# Side chains at the interface of a minibinder and a CFA20 domain

The target was a CFA20 domain-containing protein from Mesangiospermae.

Target sequence: MFKNTFQSGFLSILYSLGTKPLQIWDKEVVDGHIKRPQDDDIQSNVLEIIGANVQSTYITCPADPSATLGIKLPFLALIVKNLKKYFTFEVQVLDDKNVRRRFRASNFQSVTRVKPYICTMPLKLDDGWNNIQLNLSDLTKRAYGTNYVETLRVQVHANCRLRRVYFSDRLYSEEELPPEFKLYLPIQKA

Starting minibinder: GLTEKELRKIVREVLKLFKLLKKNEKKAEKKYKKYLKKYGAKTKAGKMLQRMFKKVKKLAKKNGKNNYEEDGIKFFETIDDVEDE

All structures and binding effects below were computed predictions, presumably reasonable guesses, and none was measured.

## Round 1: p.Glu4Ser

Glu4, in the binder's first helix, only grazed target Pro65 and Gln92. For the p.Glu4Ser variant, the interface was predicted to bind about as well as before, so the starting sequence remained the working design. Serine still brushed Pro65, and the long acidic side chain had apparently contributed little.

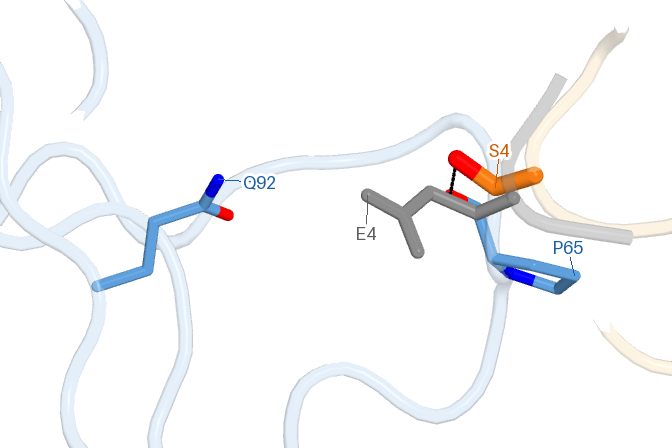
Binder p.Glu4Ser near target Pro65 and Gln92, with the old side chain gray, the new one orange and target residues blue. Each close-up shows one of several predicted models, with close polar atoms joined by dashes; some don't hold up in repeat predictions, and the text doesn't count them.

## Round 2: p.Arg12Leu

Arg12, further along that helix, formed a salt bridge with target Glu28. Introducing p.Arg12Leu was predicted to leave binding essentially intact, and arginine stayed. Leucine rested against Glu28, while binder Tyr68 lost contact with target Asn53. Nonpolar contact may have compensated for the salt bridge, since exposed ion pairs often gain little over interacting with water.

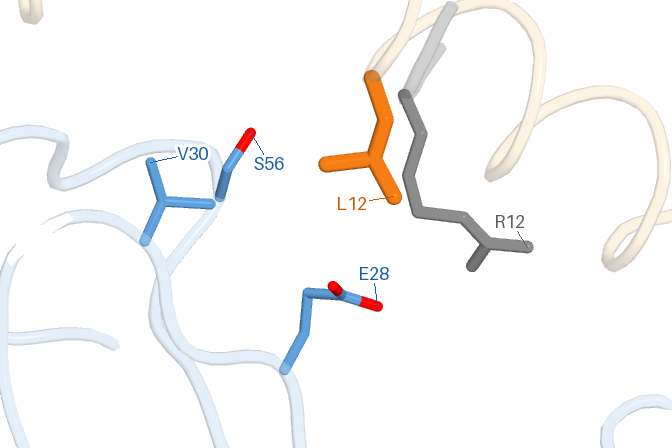
Binder p.Arg12Leu with target Glu28, Val30 and Ser56.

## Round 3: p.Glu69Lys

Glu69, in the binder's fourth helix, lay against target Ala52 and Tyr86. Taken alone, p.Glu69Lys was expected to bind about as tightly as the working design, and it was not adopted. Lysine kept only the Tyr86 contact. Both side chains have a hydrocarbon stem that can lie on an aromatic ring, which may have made the charge reversal tolerable here.

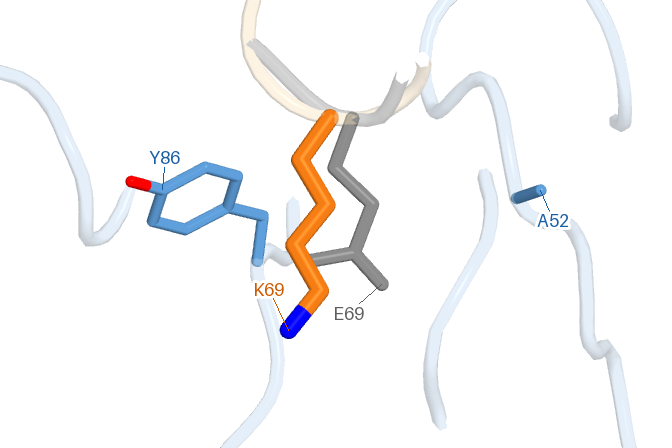
Binder p.Glu69Lys beside target Ala52 and Tyr86.

## Round 4: p.Phe76Met

Phe76, also in the fourth helix, nestled among target Val54, Gln55, Thr88, Arg104 and His157. For the p.Phe76Met variant, the modelled interface bound better, and this became the working design. Methionine retained these partners except His157. Its flexible, nonpolar chain may have fitted the site comfortably, but the contacts alone did not explain the gain.

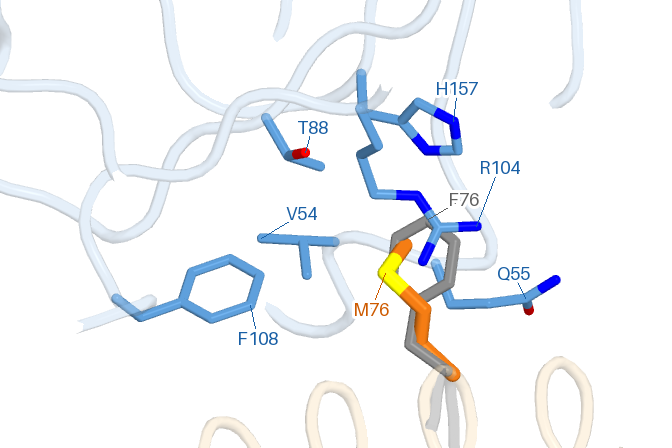
Binder p.Phe76Met among target Val54, Gln55, Thr88, Arg104, Phe108 and His157.

## Round 5: p.Phe75Lys + p.Met76Asp + p.Glu83Leu

On the binder's fourth helix, Phe75 leaned on target Gln55, Met76 filled the site just described, and Glu83 paired with target Arg102. Introducing all three mutations lowered predicted binding sharply, and they were discarded. The binder could no longer be placed reliably. Burying charges in place of two nonpolar side chains would plausibly be costly, although that effect could not be separated from the loss of Glu83's charge.

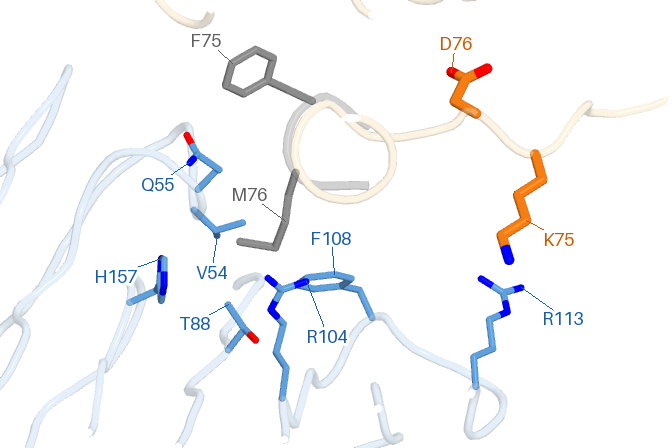
Binder p.Met76Asp and p.Phe75Lys, laid onto the earlier design's pose, near target Val54, Gln55, Thr88 and Arg104.

## Round 6: p.Leu15Gln + p.Lys19Leu + p.Glu69Trp

Binder Leu15 touched target Val30, Lys19 formed a salt bridge with target Asp31, and Glu69 met target Ala52 and Tyr86. Together, the mutations were expected to bind far less tightly than the working design, which was retained.

Gln15 hydrogen-bonded to target Gln55, Leu19 took up Val30, and Trp69 kept glutamate's partners. Binder Arg8 lost its bonds to target Glu28 and Tyr58 and approached the like-charged target Arg153, while binder Arg12 gained a salt bridge with target Asp26. This pattern suggested an unfavorable shift of the first helix, attributable to no single mutation.

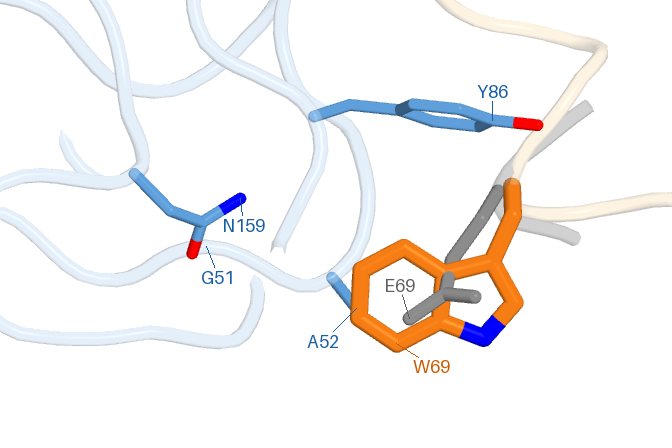
Binder p.Glu69Trp near target Gly51, Ala52, Tyr86 and Asn159.

## Round 7: p.Val11Tyr

Val11, in the binder's first helix, made only slight contact with target Gln55. For the p.Val11Tyr variant, the interface was predicted to bind worse, so valine stayed. Tyrosine reached Gln55 just as marginally. Its bulk may have been awkward to accommodate, though the contacts offered no clear cause.

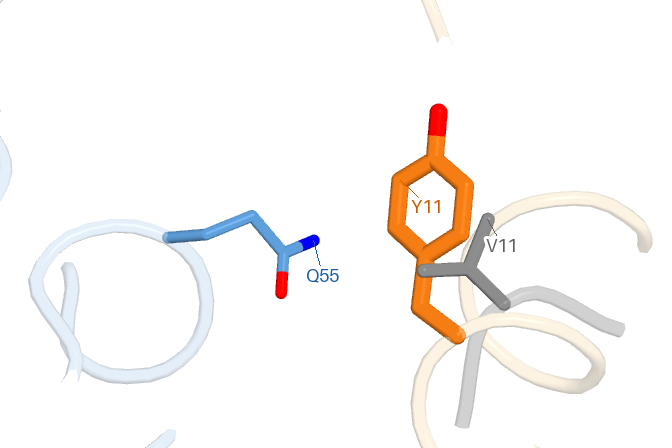
Binder p.Val11Tyr beside target Gln55.

## Round 8: p.Glu4Val

In the working design, binder Glu4 now rested on target Pro65. Introducing p.Glu4Val left computed binding about the same, and the mutation was not kept. Valine made the same contact. Like serine earlier, it suggested that this peripheral position did not depend on a negative charge.

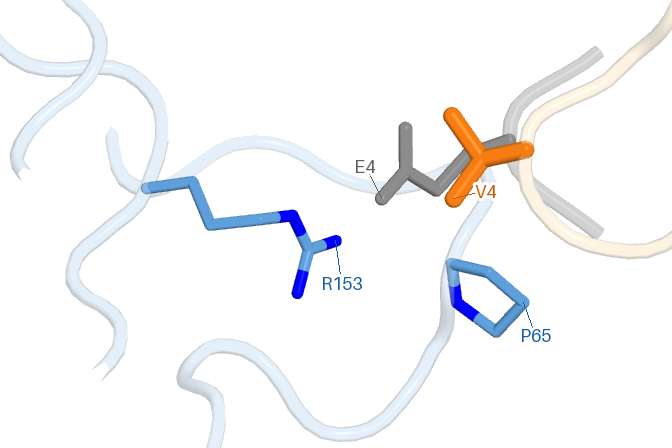
Binder p.Glu4Val near target Pro65 and Arg153.

## Round 9: p.Glu69Lys

This mutation returned, now alongside Met76, with binder Glu69 still against target Ala52 and Tyr86. Taken alone, it was expected to bind less tightly than the working design and was set aside. Lysine again retained only Tyr86. The same contact change had been harmless in round 3, so it could not explain the decline by itself. The background sequence, or variation between predictions, may have mattered.

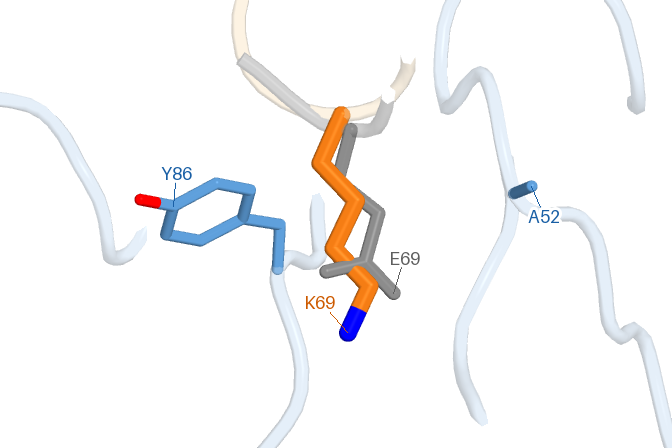
Binder p.Glu69Lys with target Ala52 and Tyr86.

## Round 10: p.Ile73Phe

Ile73, in the binder's fourth helix, sat against the rings of target Tyr86 and Phe108. For the p.Ile73Phe variant, the modelled interface bound worse, and isoleucine was retained. Phenylalanine touched the same residues, so the cause was not evident from the contacts. A larger, rigid ring may simply have fitted less well than a compact branched chain.

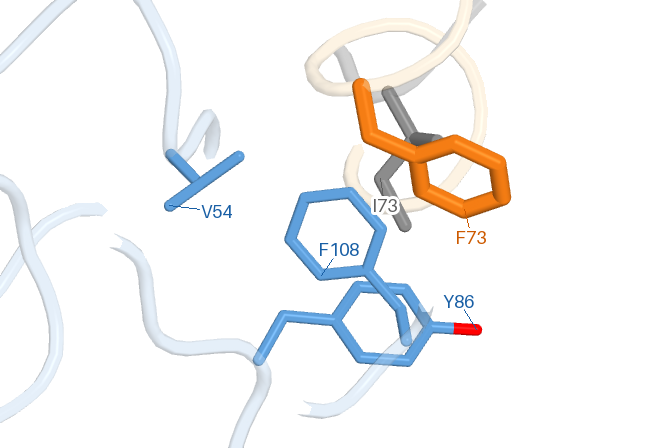
Binder p.Ile73Phe near target Val54, Tyr86 and Phe108.

## Round 11: p.Arg8Leu + p.Arg12Pro + p.Leu15Glu

Binder Arg8 formed salt bridges with target Asp26 and Glu28 and a hydrogen bond with target Tyr58. Arg12 also paired with Glu28, and Leu15 covered target Val30. Introducing the three mutations lowered predicted binding greatly, and none was carried forward.

Leu8 lay on target Pro65, Pro12 had no lasting partner, and Glu15 hydrogen-bonded to target Ser56. Binder Lys19 also lost target Asp31. The helix had given up its charge pairing with an acidic surface, and proline, which cannot donate a backbone hydrogen bond, may have distorted it too.

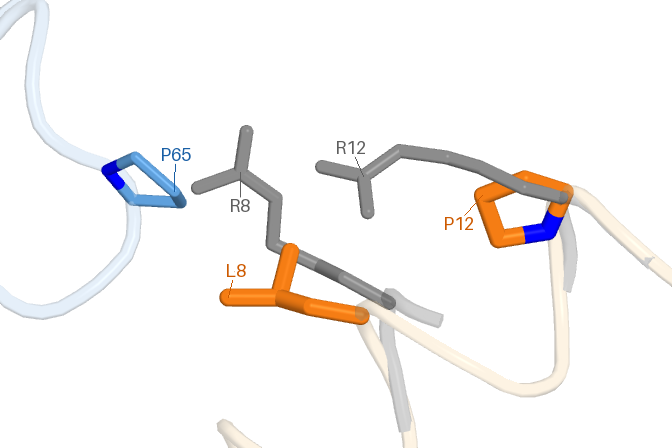
Binder p.Arg8Leu and p.Arg12Pro near target Pro65, with the old binder laid onto the new pose.

## Round 12: p.Phe75Glu

Binder Phe75 rested on Gln55, in a target loop. Taken alone, p.Phe75Glu was expected to bind far less tightly than the working design, which stood. No dependable bound arrangement emerged. A broad ring can cover a glutamine side chain, whereas a carboxylate is costly to remove from water. That penalty would also fit the lysine in round 5, although weakened packing within the binder was another possibility.

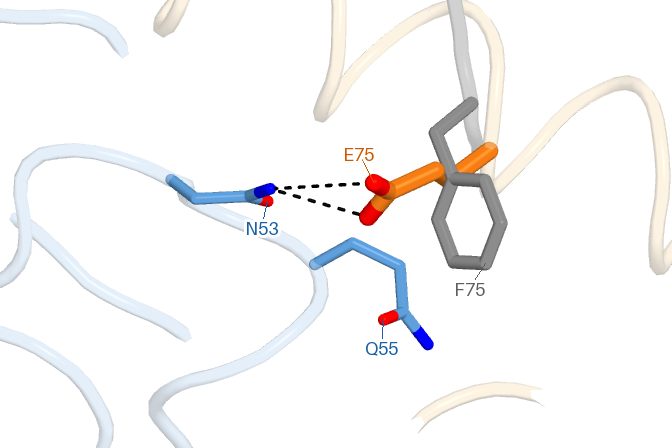
Binder p.Phe75Glu beside target Asn53 and Gln55.

## Round 13: p.Asp71Val

Asp71, in the binder's fourth helix, had no persistent target partner. For the p.Asp71Val variant, the interface was predicted to bind far better, and it became the working design.

Valine itself only skimmed target Asn53. Elsewhere, binder Glu4 gained a hydrogen bond to target Tyr58, and binder Arg12 reached target Val30 and the backbone of Val29. Binder Arg8 lost its salt bridge with target Glu28, and binder Glu69 left target Ala52. The benefit was probably indirect: replacing a charge near the interface with a small nonpolar group may have let both helices settle better.

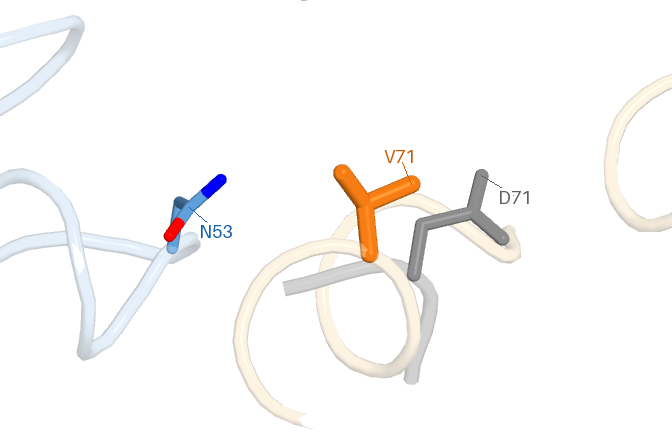
Binder p.Asp71Val near target Asn53.

## Round 14: p.Glu4Leu + p.Val11Arg + p.Asp84Trp

Binder Glu4 hydrogen-bonded to target Tyr58, Val11 now lay against target Gln55, and Asp84 touched target Lys115. Introducing these mutations together lowered computed binding steeply, leaving the working design unchanged.

Leu4 met target Pro65 and Arg153, Arg11 stayed on Gln55, and Trp84 lay against target Arg102 with a backbone hydrogen bond to target Gln92. Binder Arg12 lost target Val29 and Val30, while binder Arg8 bonded to target Thr60 and neared Arg153. As in round 6, displacement and charge repulsion may have outweighed the new contacts, with no one mutation singled out.

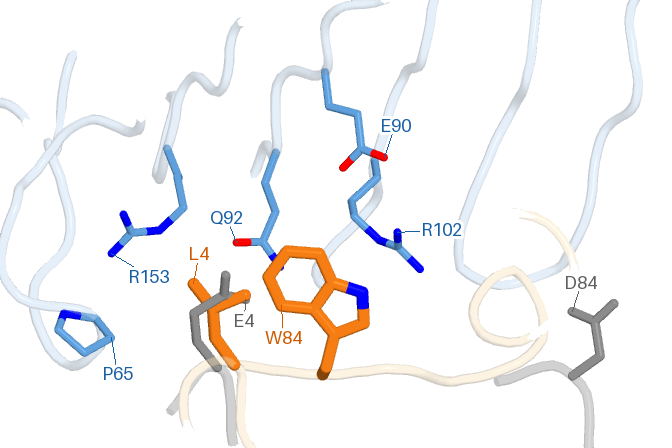
Binder p.Asp84Trp and p.Glu4Leu near target Pro65, Gln92, Arg102 and Arg153, with the old binder laid onto the new pose.

## Round 15: p.Gly72Lys

Gly72, in the binder's fourth helix, lightly touched the target loop at Asn53, Val54 and Gln55. Taken alone, p.Gly72Lys was expected to bind much less tightly than the working design and was dropped. The prediction yielded no trustworthy placement. Glycine probably allowed the helix to approach the loop closely, leaving no room for a long, charged side chain.

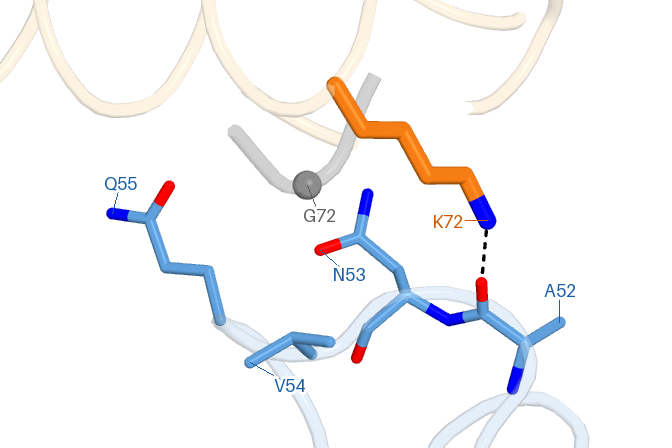
Binder p.Gly72Lys with target Ala52, Asn53, Val54 and Gln55.

## Round 16: p.Gly64Asn + p.Met76Phe + p.Asp84Ala

Gly64, in a binder loop, had no regular target contact. Binder Met76 now touched target Val54, Gln55, Thr88, Arg104 and His157, and Asp84 met target Lys115. For this triple variant, the modelled interface bound better, and all three mutations entered the working design.

Neither Asn64 nor Ala84 engaged the target consistently, while Phe76 kept methionine's partners and added target Phe108. Aromatic packing might have helped, but methionine had been favored in round 4 and the other two mutations were not tested separately, so the source of the gain remained open.

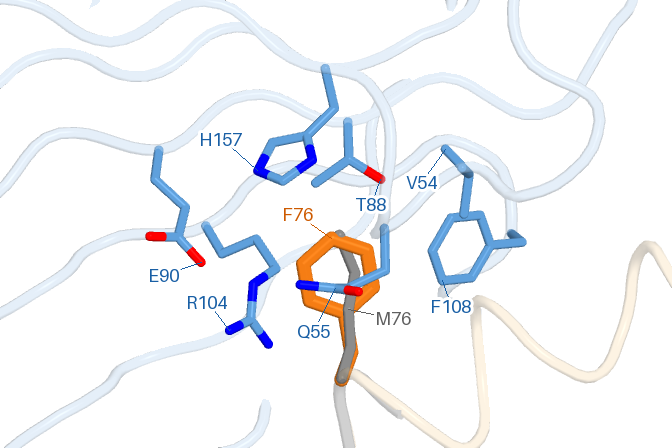
Binder p.Met76Phe among target Val54, Gln55, Thr88, Arg104, Phe108 and His157.

## Round 17: p.Phe76Leu

Binder Phe76 spanned target Val54, Gln55, Thr88, Arg104, Phe108 and His157. Introducing p.Phe76Leu left predicted binding roughly intact, and phenylalanine stayed. Leucine kept Gln55, Arg104 and Phe108, and binder Val11 gained contact with Gln55. Together with the methionine result, this suggested that the site needed nonpolar bulk more than an aromatic ring.

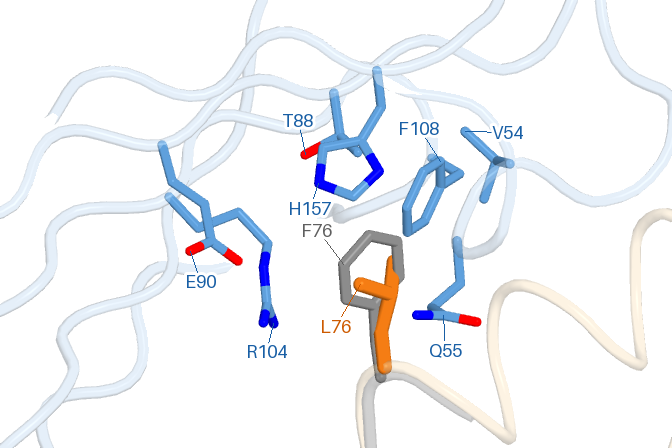
Binder p.Phe76Leu among target Val54, Gln55, Thr88, Arg104, Phe108 and His157.

## Round 18: p.Tyr68Lys + p.Phe76Asn + p.Asp80Leu

Binder Tyr68 hydrogen-bonded to target Asp31 and lay on target Ala52 and Asn53, while Phe76 occupied its usual site. Binder Asp80 formed salt bridges with target Arg102 and Arg104 and touched target Ile118. Combined, the mutations were expected to bind far less tightly than the working design and were rejected. No credible complex was obtained. Losing two rings and an acid probably stripped support from much of the fourth helix, though their separate costs were unknown.

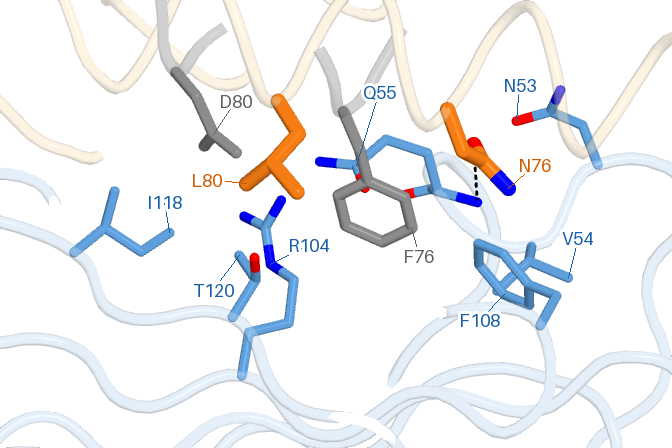
Binder p.Phe76Asn and p.Asp80Leu near target Val54, Gln55, Arg104, Phe108 and Ile118.

## What the predictions favored

The best design came from round 16 and differed from the start by p.Gly64Asn + p.Asp71Val + p.Asp84Ala, with Phe76 restored. Its interface was modelled with confidence, and it was predicted to bind far better than the start.

Final minibinder: GLTEKELRKIVREVLKLFKLLKKNEKKAEKKYKKYLKKYGAKTKAGKMLQRMFKKVKKLAKKNNKNNYEEVGIKFFETIDDVEAE

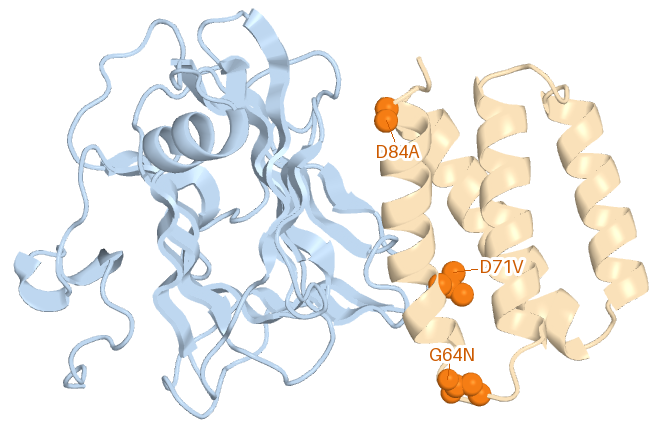
The whole final complex, with the target pale blue, the binder pale orange and side chains that differ from the start as orange spheres.

The predictions favored a fourth helix with a nonpolar face against the target's Asn53 to Gln55 loop and its neighbors. That meant phenylalanine, methionine or leucine at binder position 76, Phe75 over target Gln55, Ile73 against target Tyr86 and Phe108, and glycine at position 72. Valine in place of aspartate at position 71 gave the largest predicted gain from a single mutation.

Complementary polar groups flanked this face. Binder Asp80 paired with target Arg102 and Arg104, Asp81 with target Lys115, and Glu83 with Arg102. On the first helix, Arg8, Arg12 and Lys19 met target Asp26, Glu28 and Asp31, respectively, while Leu15 covered target Val30. Binder Tyr68 also bonded to Asp31. Most of these were never changed individually, so their separate importance remained uncertain, and binder positions 4 and 12 tolerated uncharged replacements in earlier backgrounds.

The predictions argued against charge at binder positions 72 and 75, larger rings at 11 and 73, and, less consistently, lysine at 69. Evidence from combined mutations also counseled against polar residues at 76, proline within the first helix, and changes that pushed binder Arg8 toward target Arg153.